Mutations in a minibinder against a halobacterial SRPBCC family protein

The target was an SRPBCC family protein from Halobacteria.

Target sequence: MPQLSFDRTYDAPRAAVWAVVSDPDVYQRVAPNLDVVEVLEGTGGDTVRRCVDTDGNEWTEAATYWTDGEGFGMAVDVASSGFHRRFFSRFEGEWRLESTGDGTRVTVAFDYDTKYGPVGWLVSKVLASRAPSMVDEIFDGWATELRERAAGVA

Starting binder sequence: MDFEKYTDDPESIATFKELEEIFENHEDLDDPEITKKLNEGLKVLFKKGLEKELIVFMMKFFK

Co-folded model of the target and the binder:
């Protein structure tokens, strides 16, 4: 069960939404906390990528699963990250798509284990405080990308 | 960090400074002595009703 989950519905076909949500170059542009999202190797379920946040923290993450048109997960290599290692024993993100009657719902979820004790509780509270605005900005960025691509086709 | 803008209680200010030193100087928080100091400091600040200030403090280390 993810500890945090957010969703937004787009007025666009699932294939169009998938092309935007699954694109790491788009993700780098729309995520307000990231300066770099670089695919180091692989594709789909074999993907390993390097991330650098706006504070200069660097880590790698690897796909945990990948199902074209439906969703994917990424697991942070916690041992490779000074930031993640000090707060988490495991940190994963998940992006899921679901067709609706008139569009596509995208779910972004965070699934993690924190370090022991009240520190873990505090870390969870900080995440819950910061994540909504960050994810809303990502959702807004995907909406803009979808509109721009539709205008180029239409 | 300027903790005096959040509280004028000397025990709370000293506790925030100790927590800041821990997060600034220790990459690995799994050391039992460090974990104990963190838990004790958090208990002090919770007892003083400074949960919101503690969340703001922690955001410094999540940036």
């Amino acid at each position: 069960m993810p500890q945090l989950s957010f969703d937004r519905t787009y007025d666009a076909p699932r294939a169009a939404v998938w092309a935007v949500v699954s694109d790491p170059d788009v993700y780098q542009r729309v995520a307000p906390n990231l300066d770099v999202v670089e695919v180091l190797e692989g594709t789909g379920g074999d993907t390993v990528r390097r991330c650098v946040d706006t504070d200069g923290n660097e880590w790698t993450e690897a796909a945990t699963y990948w199902t074209d048109g439906e969703g994917f997960g990424m697991a942070v290599d916690v041992a490779s990250s000074g930031f993640h290692r000090r707060f988490f024993s495991r940190f994963e993100g998940e992006w899921r798509l679901e067709s609706t009657g008139d569009g596509t719902r995208v779910t972004v979820a965070f699934d993690y284990d924190t370090k022991y004790g009240p520190v873990g509780w505090l870390v969870s509270k900080v995440l819950a405080s910061r994540a909504p605005s960050m994810v809303d900005e990502i959702f807004d960025g995907w909406a803009t990308e979808l509109r721009e691509r539709a205008a180029g086709v239409a | 960090m300027d903790f005096e803008k959040y509280t004028d209680d000397p025990e709370s200010i000293a506790t925030f400074k100790e927590l800041e030193e821990i997060f600034e100087n220790h990459e690995d928080l799994d050391d039992p002595e460090i974990t104990k100091k963190l838990n004790e400091g958090l208990k002090v600040l919770f007892k003083k009703g400074l949960e919101k200030e503690l969340i703001v403090f922690m955001m410094k280390f999540f940036k």

All structures and binding effects described here were inferred by computation, not observed in experiments.

The first mutant of the binder carried Phe23Ile, Glu24Gln and Glu27Leu. It ranked worse than the starting design, which remained the parent. In the parent, Phe23 lay against target Arg86, Glu24 grazed it, and Glu27 formed a salt bridge with target Arg85. Leucine cannot form that bridge, but the mutant had no reliable modelled pose, so the cause stayed uncertain.

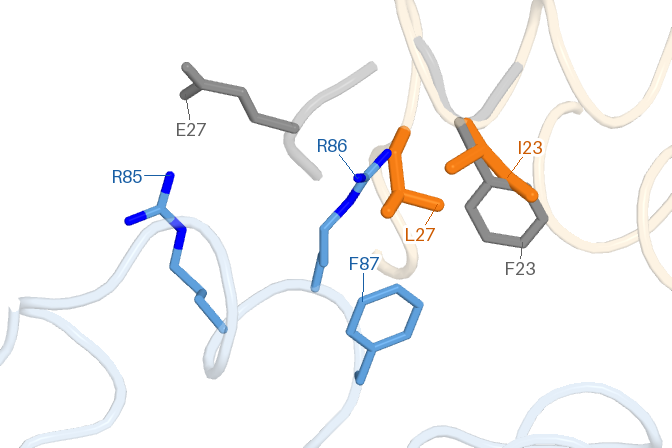
Glu27Leu and Phe23Ile overlaid on the parent's pose, with old side chains in gray, new ones in orange and target Arg85, Arg86 and Phe87 in blue. Only one of the repeated predictions is pictured each time, with dashes for its possible hydrogen bonds; only those that persist from model to model count as bonds in the text.

His26Trp, Glu27Gln and Ile55Met together lowered predicted affinity. The parent's His26 made a backbone hydrogen bond to target Arg86, and its Ile55 rested on target Lys125. A bulky tryptophan may have disturbed the binder loop holding residues 26 and 27, although the mutant could not be placed with confidence.

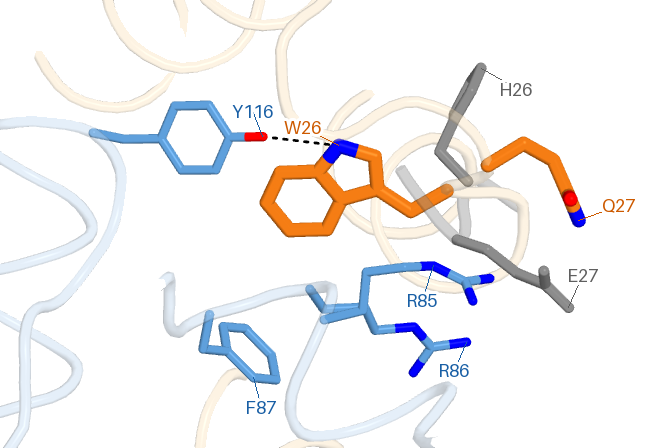
His26Trp and Glu27Gln beside target Arg85, Arg86, Phe87 and Tyr116.

A mutant with Asp30Ile, Leu42Ile and Leu54Trp was predicted to bind worse. Binder Asp30 had paired with target Lys115, while Leu42 in helix 2 and Leu54 in helix 3 had covered the target's nonpolar Pro118, Val119 and Leu122. Lost charge or crowding by tryptophan could have been responsible, but no dependable pose emerged.

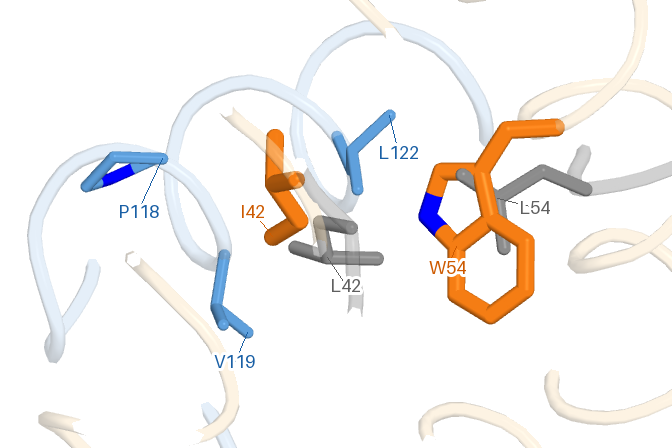
Leu42Ile and Leu54Trp with target Pro118, Val119 and Leu122.

The combination of Glu27Gln, Phe46Lys and Phe62Ile ranked better and became the parent. Residue 27 exchanged its salt bridge with target Arg85 for a hydrogen bond to the backbone of target Gly82. Lys46 lay against target Trp121 as phenylalanine had, something lysine's long carbon chain allows. Ile62 kept contact with target Phe83, Phe87, Val123 and Val126, gave up Phe88 and Leu127, and gained a backbone hydrogen bond to Arg130. Binder Lys63 lost its backbone bond to target Asn57. The smaller residue 62 may have let the binder's tail settle differently, but no mutation could be credited alone.

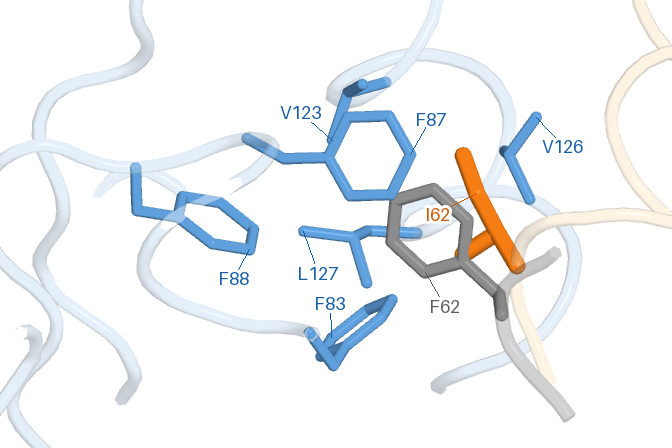
Phe62Ile among target Phe83, Phe87, Phe88, Val123, Val126 and Leu127.

With Asn39Asp, Glu51Val and Met58His, predicted affinity was far lower than the new parent's. The original side chains had touched target Pro118, Trp121 and Leu122, respectively. The mutant's position was unresolved, though added charge and polarity would plausibly suit this hydrophobic stretch poorly.

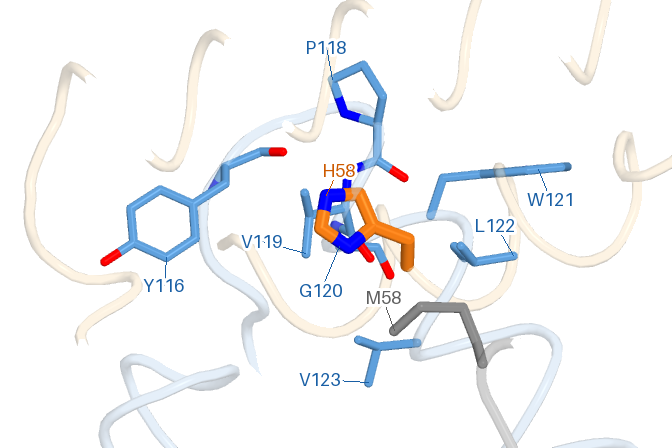
Met58His overlaid on the parent's pose near target Pro118, Val119, Trp121, Leu122 and Val123.

Asn39Gln, Glu51Ile and Ile55Val were jointly predicted to be very damaging. In the parent, these positions met target Pro118, Trp121 and Lys125. Isoleucine and valine favor helices less than the residues they replaced, which might have weakened binder helix 3, but there was no trustworthy model of the new contacts.

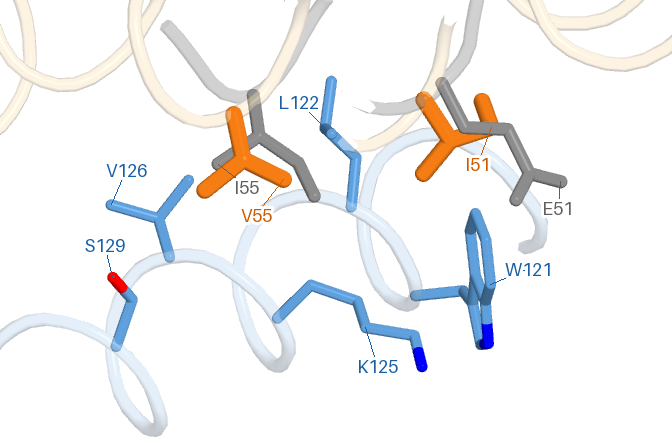
Ile55Val and Glu51Ile with target Trp121, Leu122, Lys125, Val126 and Ser129.

The mutant bearing Phe23Lys, Glu51Gln and Ile55Tyr ranked far worse. It replaced an aromatic neighbor of target Phe87 with a charged one, removed a charge beside target Trp121 and added bulk beside target Lys125. Without a credible pose, the contacts could not explain the result.

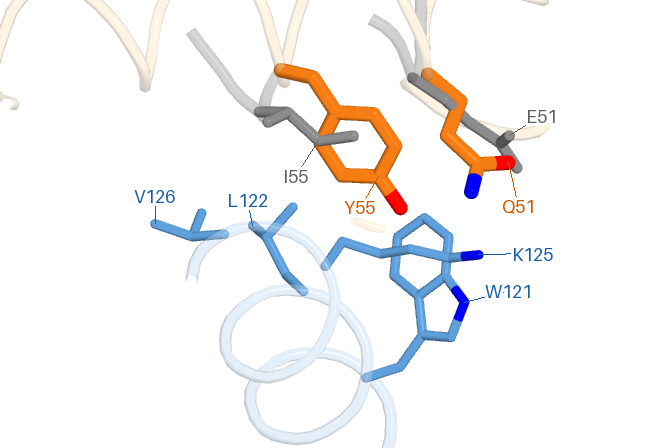
Ile55Tyr and Glu51Gln overlaid on the parent's pose beside target Trp121, Leu122, Lys125 and Val126.

Gln27Phe, Ile55Val and Met58Ile gave a much poorer predicted binder. Phenylalanine could not reproduce the hydrogen bond from Gln27 to target Gly82, and the shorter side chains at 55 and 58 may have fallen short of target Lys125 and Leu122. Both ideas remained tentative because the complex was not modelled reliably.

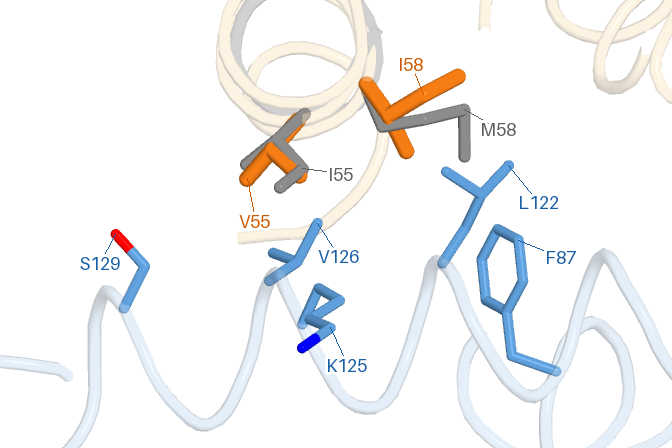
Ile55Val and Met58Ile with target Phe87, Leu122, Lys125, Val126 and Ser129.

Leu38Gln, made alone, was predicted to be damaging. Glutamine still touched target Val119, but a polar amide is a poorer match for valine than leucine is. Hydrogen bonds from binder His26, Gln27 and Asp30 to target Arg86, Gly82 and Tyr116 also disappeared, suggesting that Leu38 helped position the preceding loop.

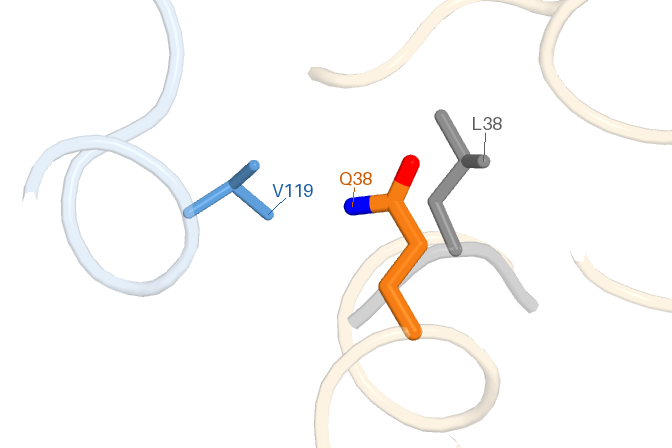
Leu38Gln next to target Val119.

Introducing Ile22Arg, Gln27Arg and Leu29Ser lowered predicted affinity sharply. The parent's Ile22 had only brushed target Arg86, while Gln27 bonded to target Gly82 and Leu29 leaned on target Arg86 and Tyr116. The new arginines may have been repelled by the target's Arg85 and Arg86, and serine offered little nonpolar surface, but the mutant's placement was uncertain.

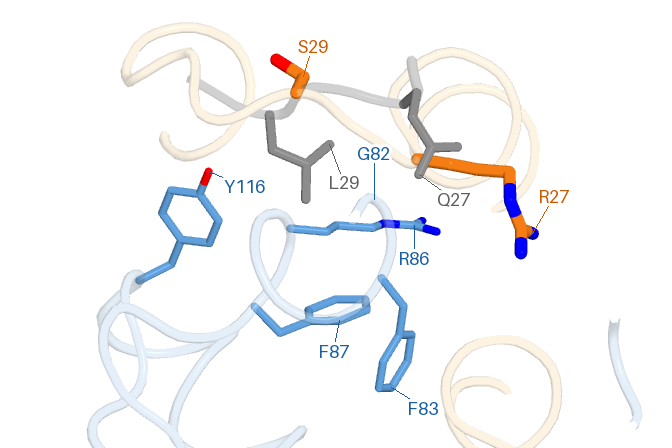
Gln27Arg and Leu29Ser with target Gly82, Phe83, Arg86, Phe87 and Tyr116.

A mutant combining Asn39Gln, Leu42Ile and Phe61Tyr was predicted to bind far better and was carried forward as the parent. Gln39, one carbon longer than asparagine, stayed on target Pro118 and reached the backbone of target Tyr116 with a hydrogen bond. Ile42 kept target Pro118 and Val119 and added Leu122, whereas residue 61 remained only marginally in contact. Binder Lys43 and Ile55 also picked up target Pro118 and Val126, respectively. A closer fit of helix 2 was a plausible reason, though the mutations were not separated. Asn39Gln and Leu42Ile had each appeared earlier in poorer mutants, showing how little a combination says about any one member.

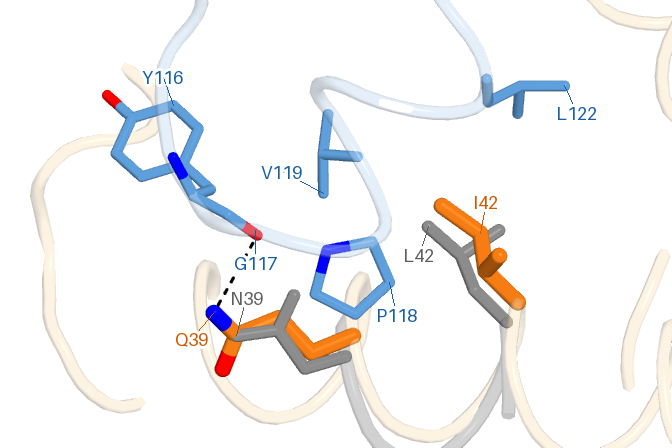
Leu42Ile and Asn39Gln with target Tyr116, Gly117, Pro118, Val119 and Leu122.

Asp28Glu on its own was predicted to be advantageous, and this mutant became the parent. Aspartate had scarcely reached target Arg85, whereas glutamate formed a salt bridge with it. Since the charge was unchanged, the extra length probably made the difference. The gain came even though binder Asp30 lost its salt bridge with target Lys115 and a hydrogen bond to target Tyr116.

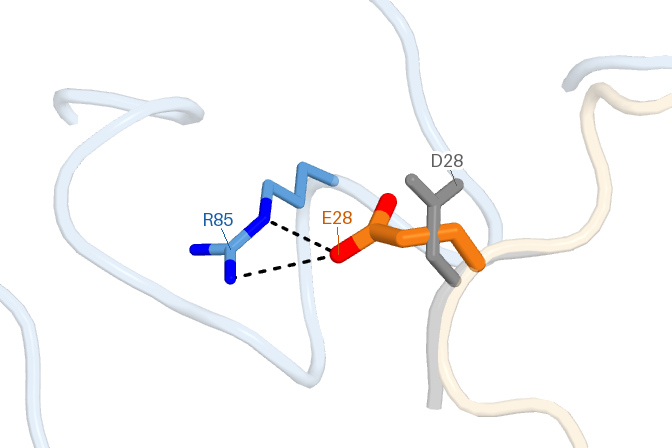
Asp28Glu next to target Arg85.

Asp30Asn, Gln39Glu and Ile62Phe together ranked far worse. Asn30 still hydrogen-bonded to target Tyr116, but Glu39, lacking glutamine's amide donor, lost the bond to that residue's backbone. Phe62 regained target Phe88 and Leu127, while the backbone bonds from binder residues 59 and 62 to target Arg130 vanished. The broader hydrophobic contact apparently did not make up for the other changes.

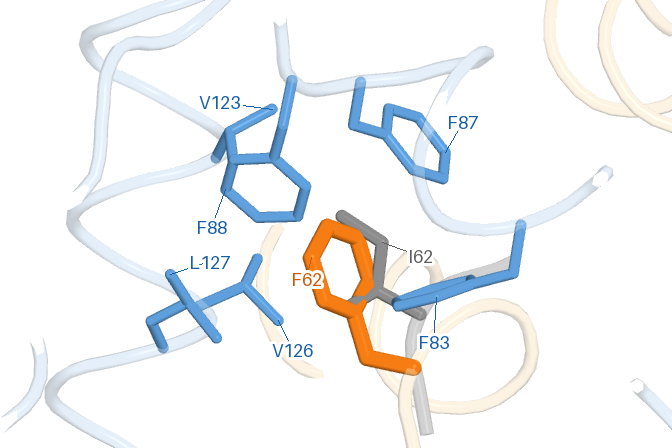
Ile62Phe among target Phe83, Phe87, Phe88, Val123, Val126 and Leu127.

For Gln39Ser, Met59Pro and Lys63Arg, predicted affinity was much lower. Arg63 gained a salt bridge with target Asp55, but the short Ser39 no longer bonded to target Tyr116, and Pro59 lost the backbone bond to target Arg130. Proline may also have distorted helix 3, since neighboring Met58 came away from target Phe87 and Val126.

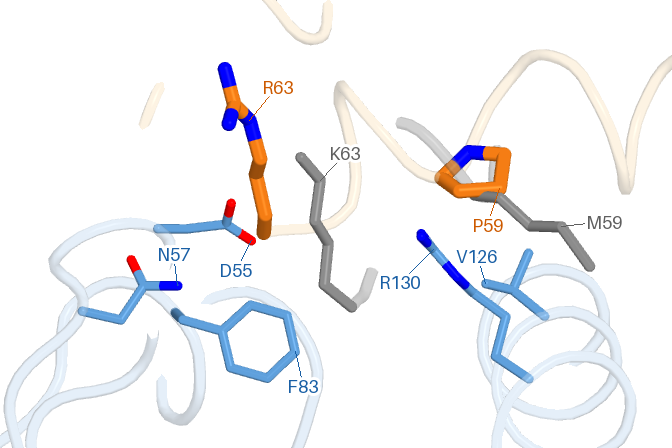
Lys63Arg and Met59Pro near target Asp55, Asn57, Phe83, Val126 and Arg130, with the parent overlaid on the mutant's pose.

The single mutation Ile42Gly produced a far poorer predicted binder. In the parent, Ile42 sat among target Pro118, Val119, Trp121 and Leu122, while glycine only skimmed Pro118 and Val119. Binder Leu38 and Met58 lost contact with target Val119 and Leu122, and Gln39 lost its hydrogen bond, although some new contacts formed nearby. Removing the side chain probably left a hydrophobic gap and loosened helix 2.

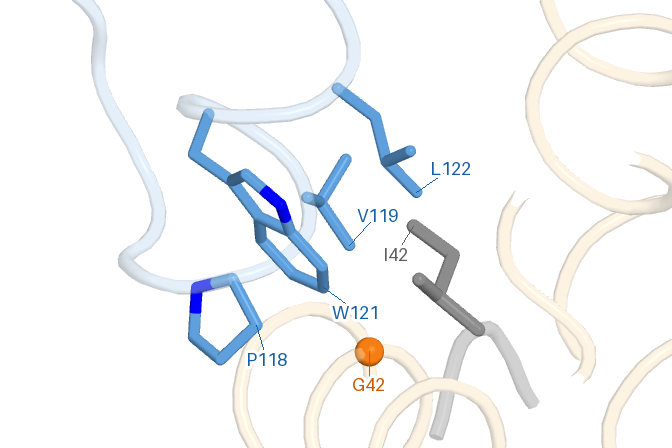
Ile42Gly with target Pro118, Val119, Trp121 and Leu122.

Glu28Leu, also made alone, ranked far worse. Leucine lay against target Arg85 but could not pair with its charge, and binder Lys43 and Met58 slipped off target Pro118 and Val126. Taken with the aspartate result, this suggested that position 28 needed both negative charge and sufficient reach.

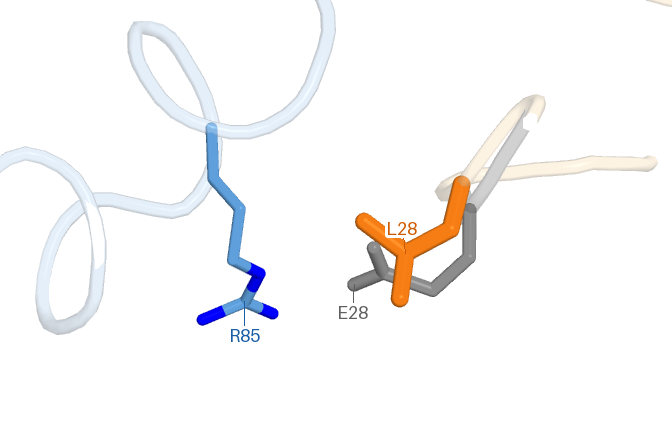
Glu28Leu next to target Arg85.

The set Phe23Tyr, Lys46Met and Ile55Met was predicted to be highly damaging. The parent's Phe23 had met target Phe87, Lys46 had met target Trp121, and Ile55 had met target Lys125 and Val126. The replacements were similar in size to the originals, and with no convincing pose the drop went unexplained.

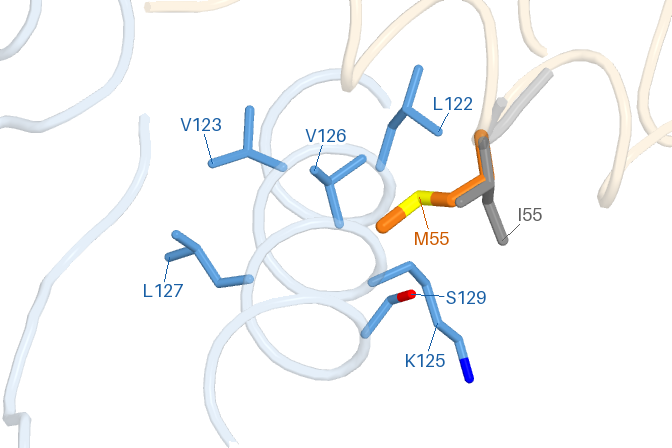
Ile55Met overlaid on the parent's pose near target Leu122, Lys125, Val126 and Ser129.

A mutant with Leu38Val, Ile55Asp and Met59Trp was predicted to bind much worse. Val38 stayed on target Val119. Asp55 left target Lys125 but gained a hydrogen bond to target Ser129 and a salt bridge with Arg130, while Trp59 lay on target Val126 and Arg130 without methionine's backbone bond. Farther away, binder Gln27 and Leu29 lost interactions with target Arg86. The cost of partly burying aspartate, or of accommodating tryptophan, may have outweighed the new polar contacts.

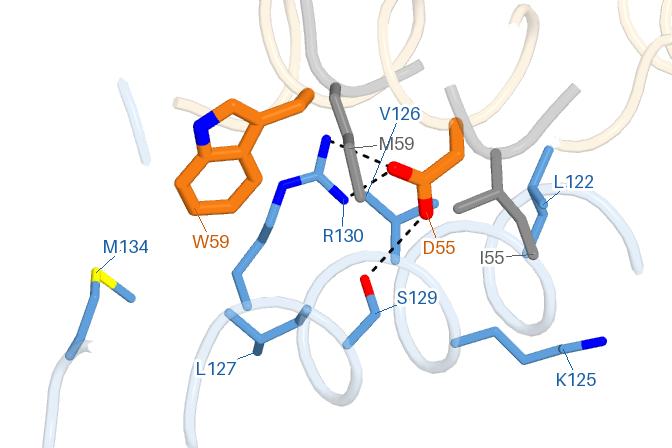
Met59Trp and Ile55Asp with target Lys125, Val126, Ser129, Arg130 and nearby residues.

The best design overall was the parent established by Asp28Glu. It carried Glu27Gln, Asp28Glu, Asn39Gln, Leu42Ile, Phe46Lys, Phe61Tyr and Phe62Ile, ranked far better than the starting design, and had a confidently predicted interface.

Final binder sequence: MDFEKYTDDPESIATFKELEEIFENHQELDDPEITKKLQEGIKVLKKKGLEKELIVFMMKYIK

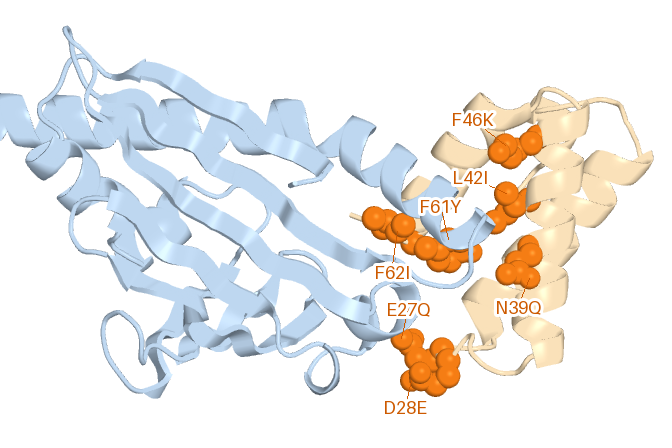
The final complex, with the target in pale blue, the binder in pale orange and side chains that differ from the start as orange spheres.

The predictions favored a binder that covered the target's hydrophobic helix from Pro118 to Val126, along with Phe83 and Phe87, using mostly medium-sized nonpolar side chains. Single mutations supported Ile42 and Leu38 on that surface, and binder Phe23, Leu54, Ile55, Met58 and Ile62 extended the cover. At the edges, the predictions favored polar side chains long enough to reach their partners, most clearly Glu28 opposite target Arg85. Gln27 and Gln39, which bonded to the target backbone at Gly82 and Tyr116, were favored only within combinations, as were Lys46 on target Trp121, Tyr61 and Ile62. The best design also kept backbone bonds to target Arg86 and Arg130.

The clearest things to avoid, by these predictions, were glycine at binder position 42, a polar residue such as glutamine at 38, and a shorter or nonpolar replacement for Glu28. Weaker evidence from combined mutations argued against arginines facing target Arg85 and Arg86, proline or additional large aromatic residues in helix 3, and replacing Phe23, Glu51, Ile55 or Met58. A new salt bridge or a broader contact did not ensure higher predicted affinity when other parts of the interface gave way.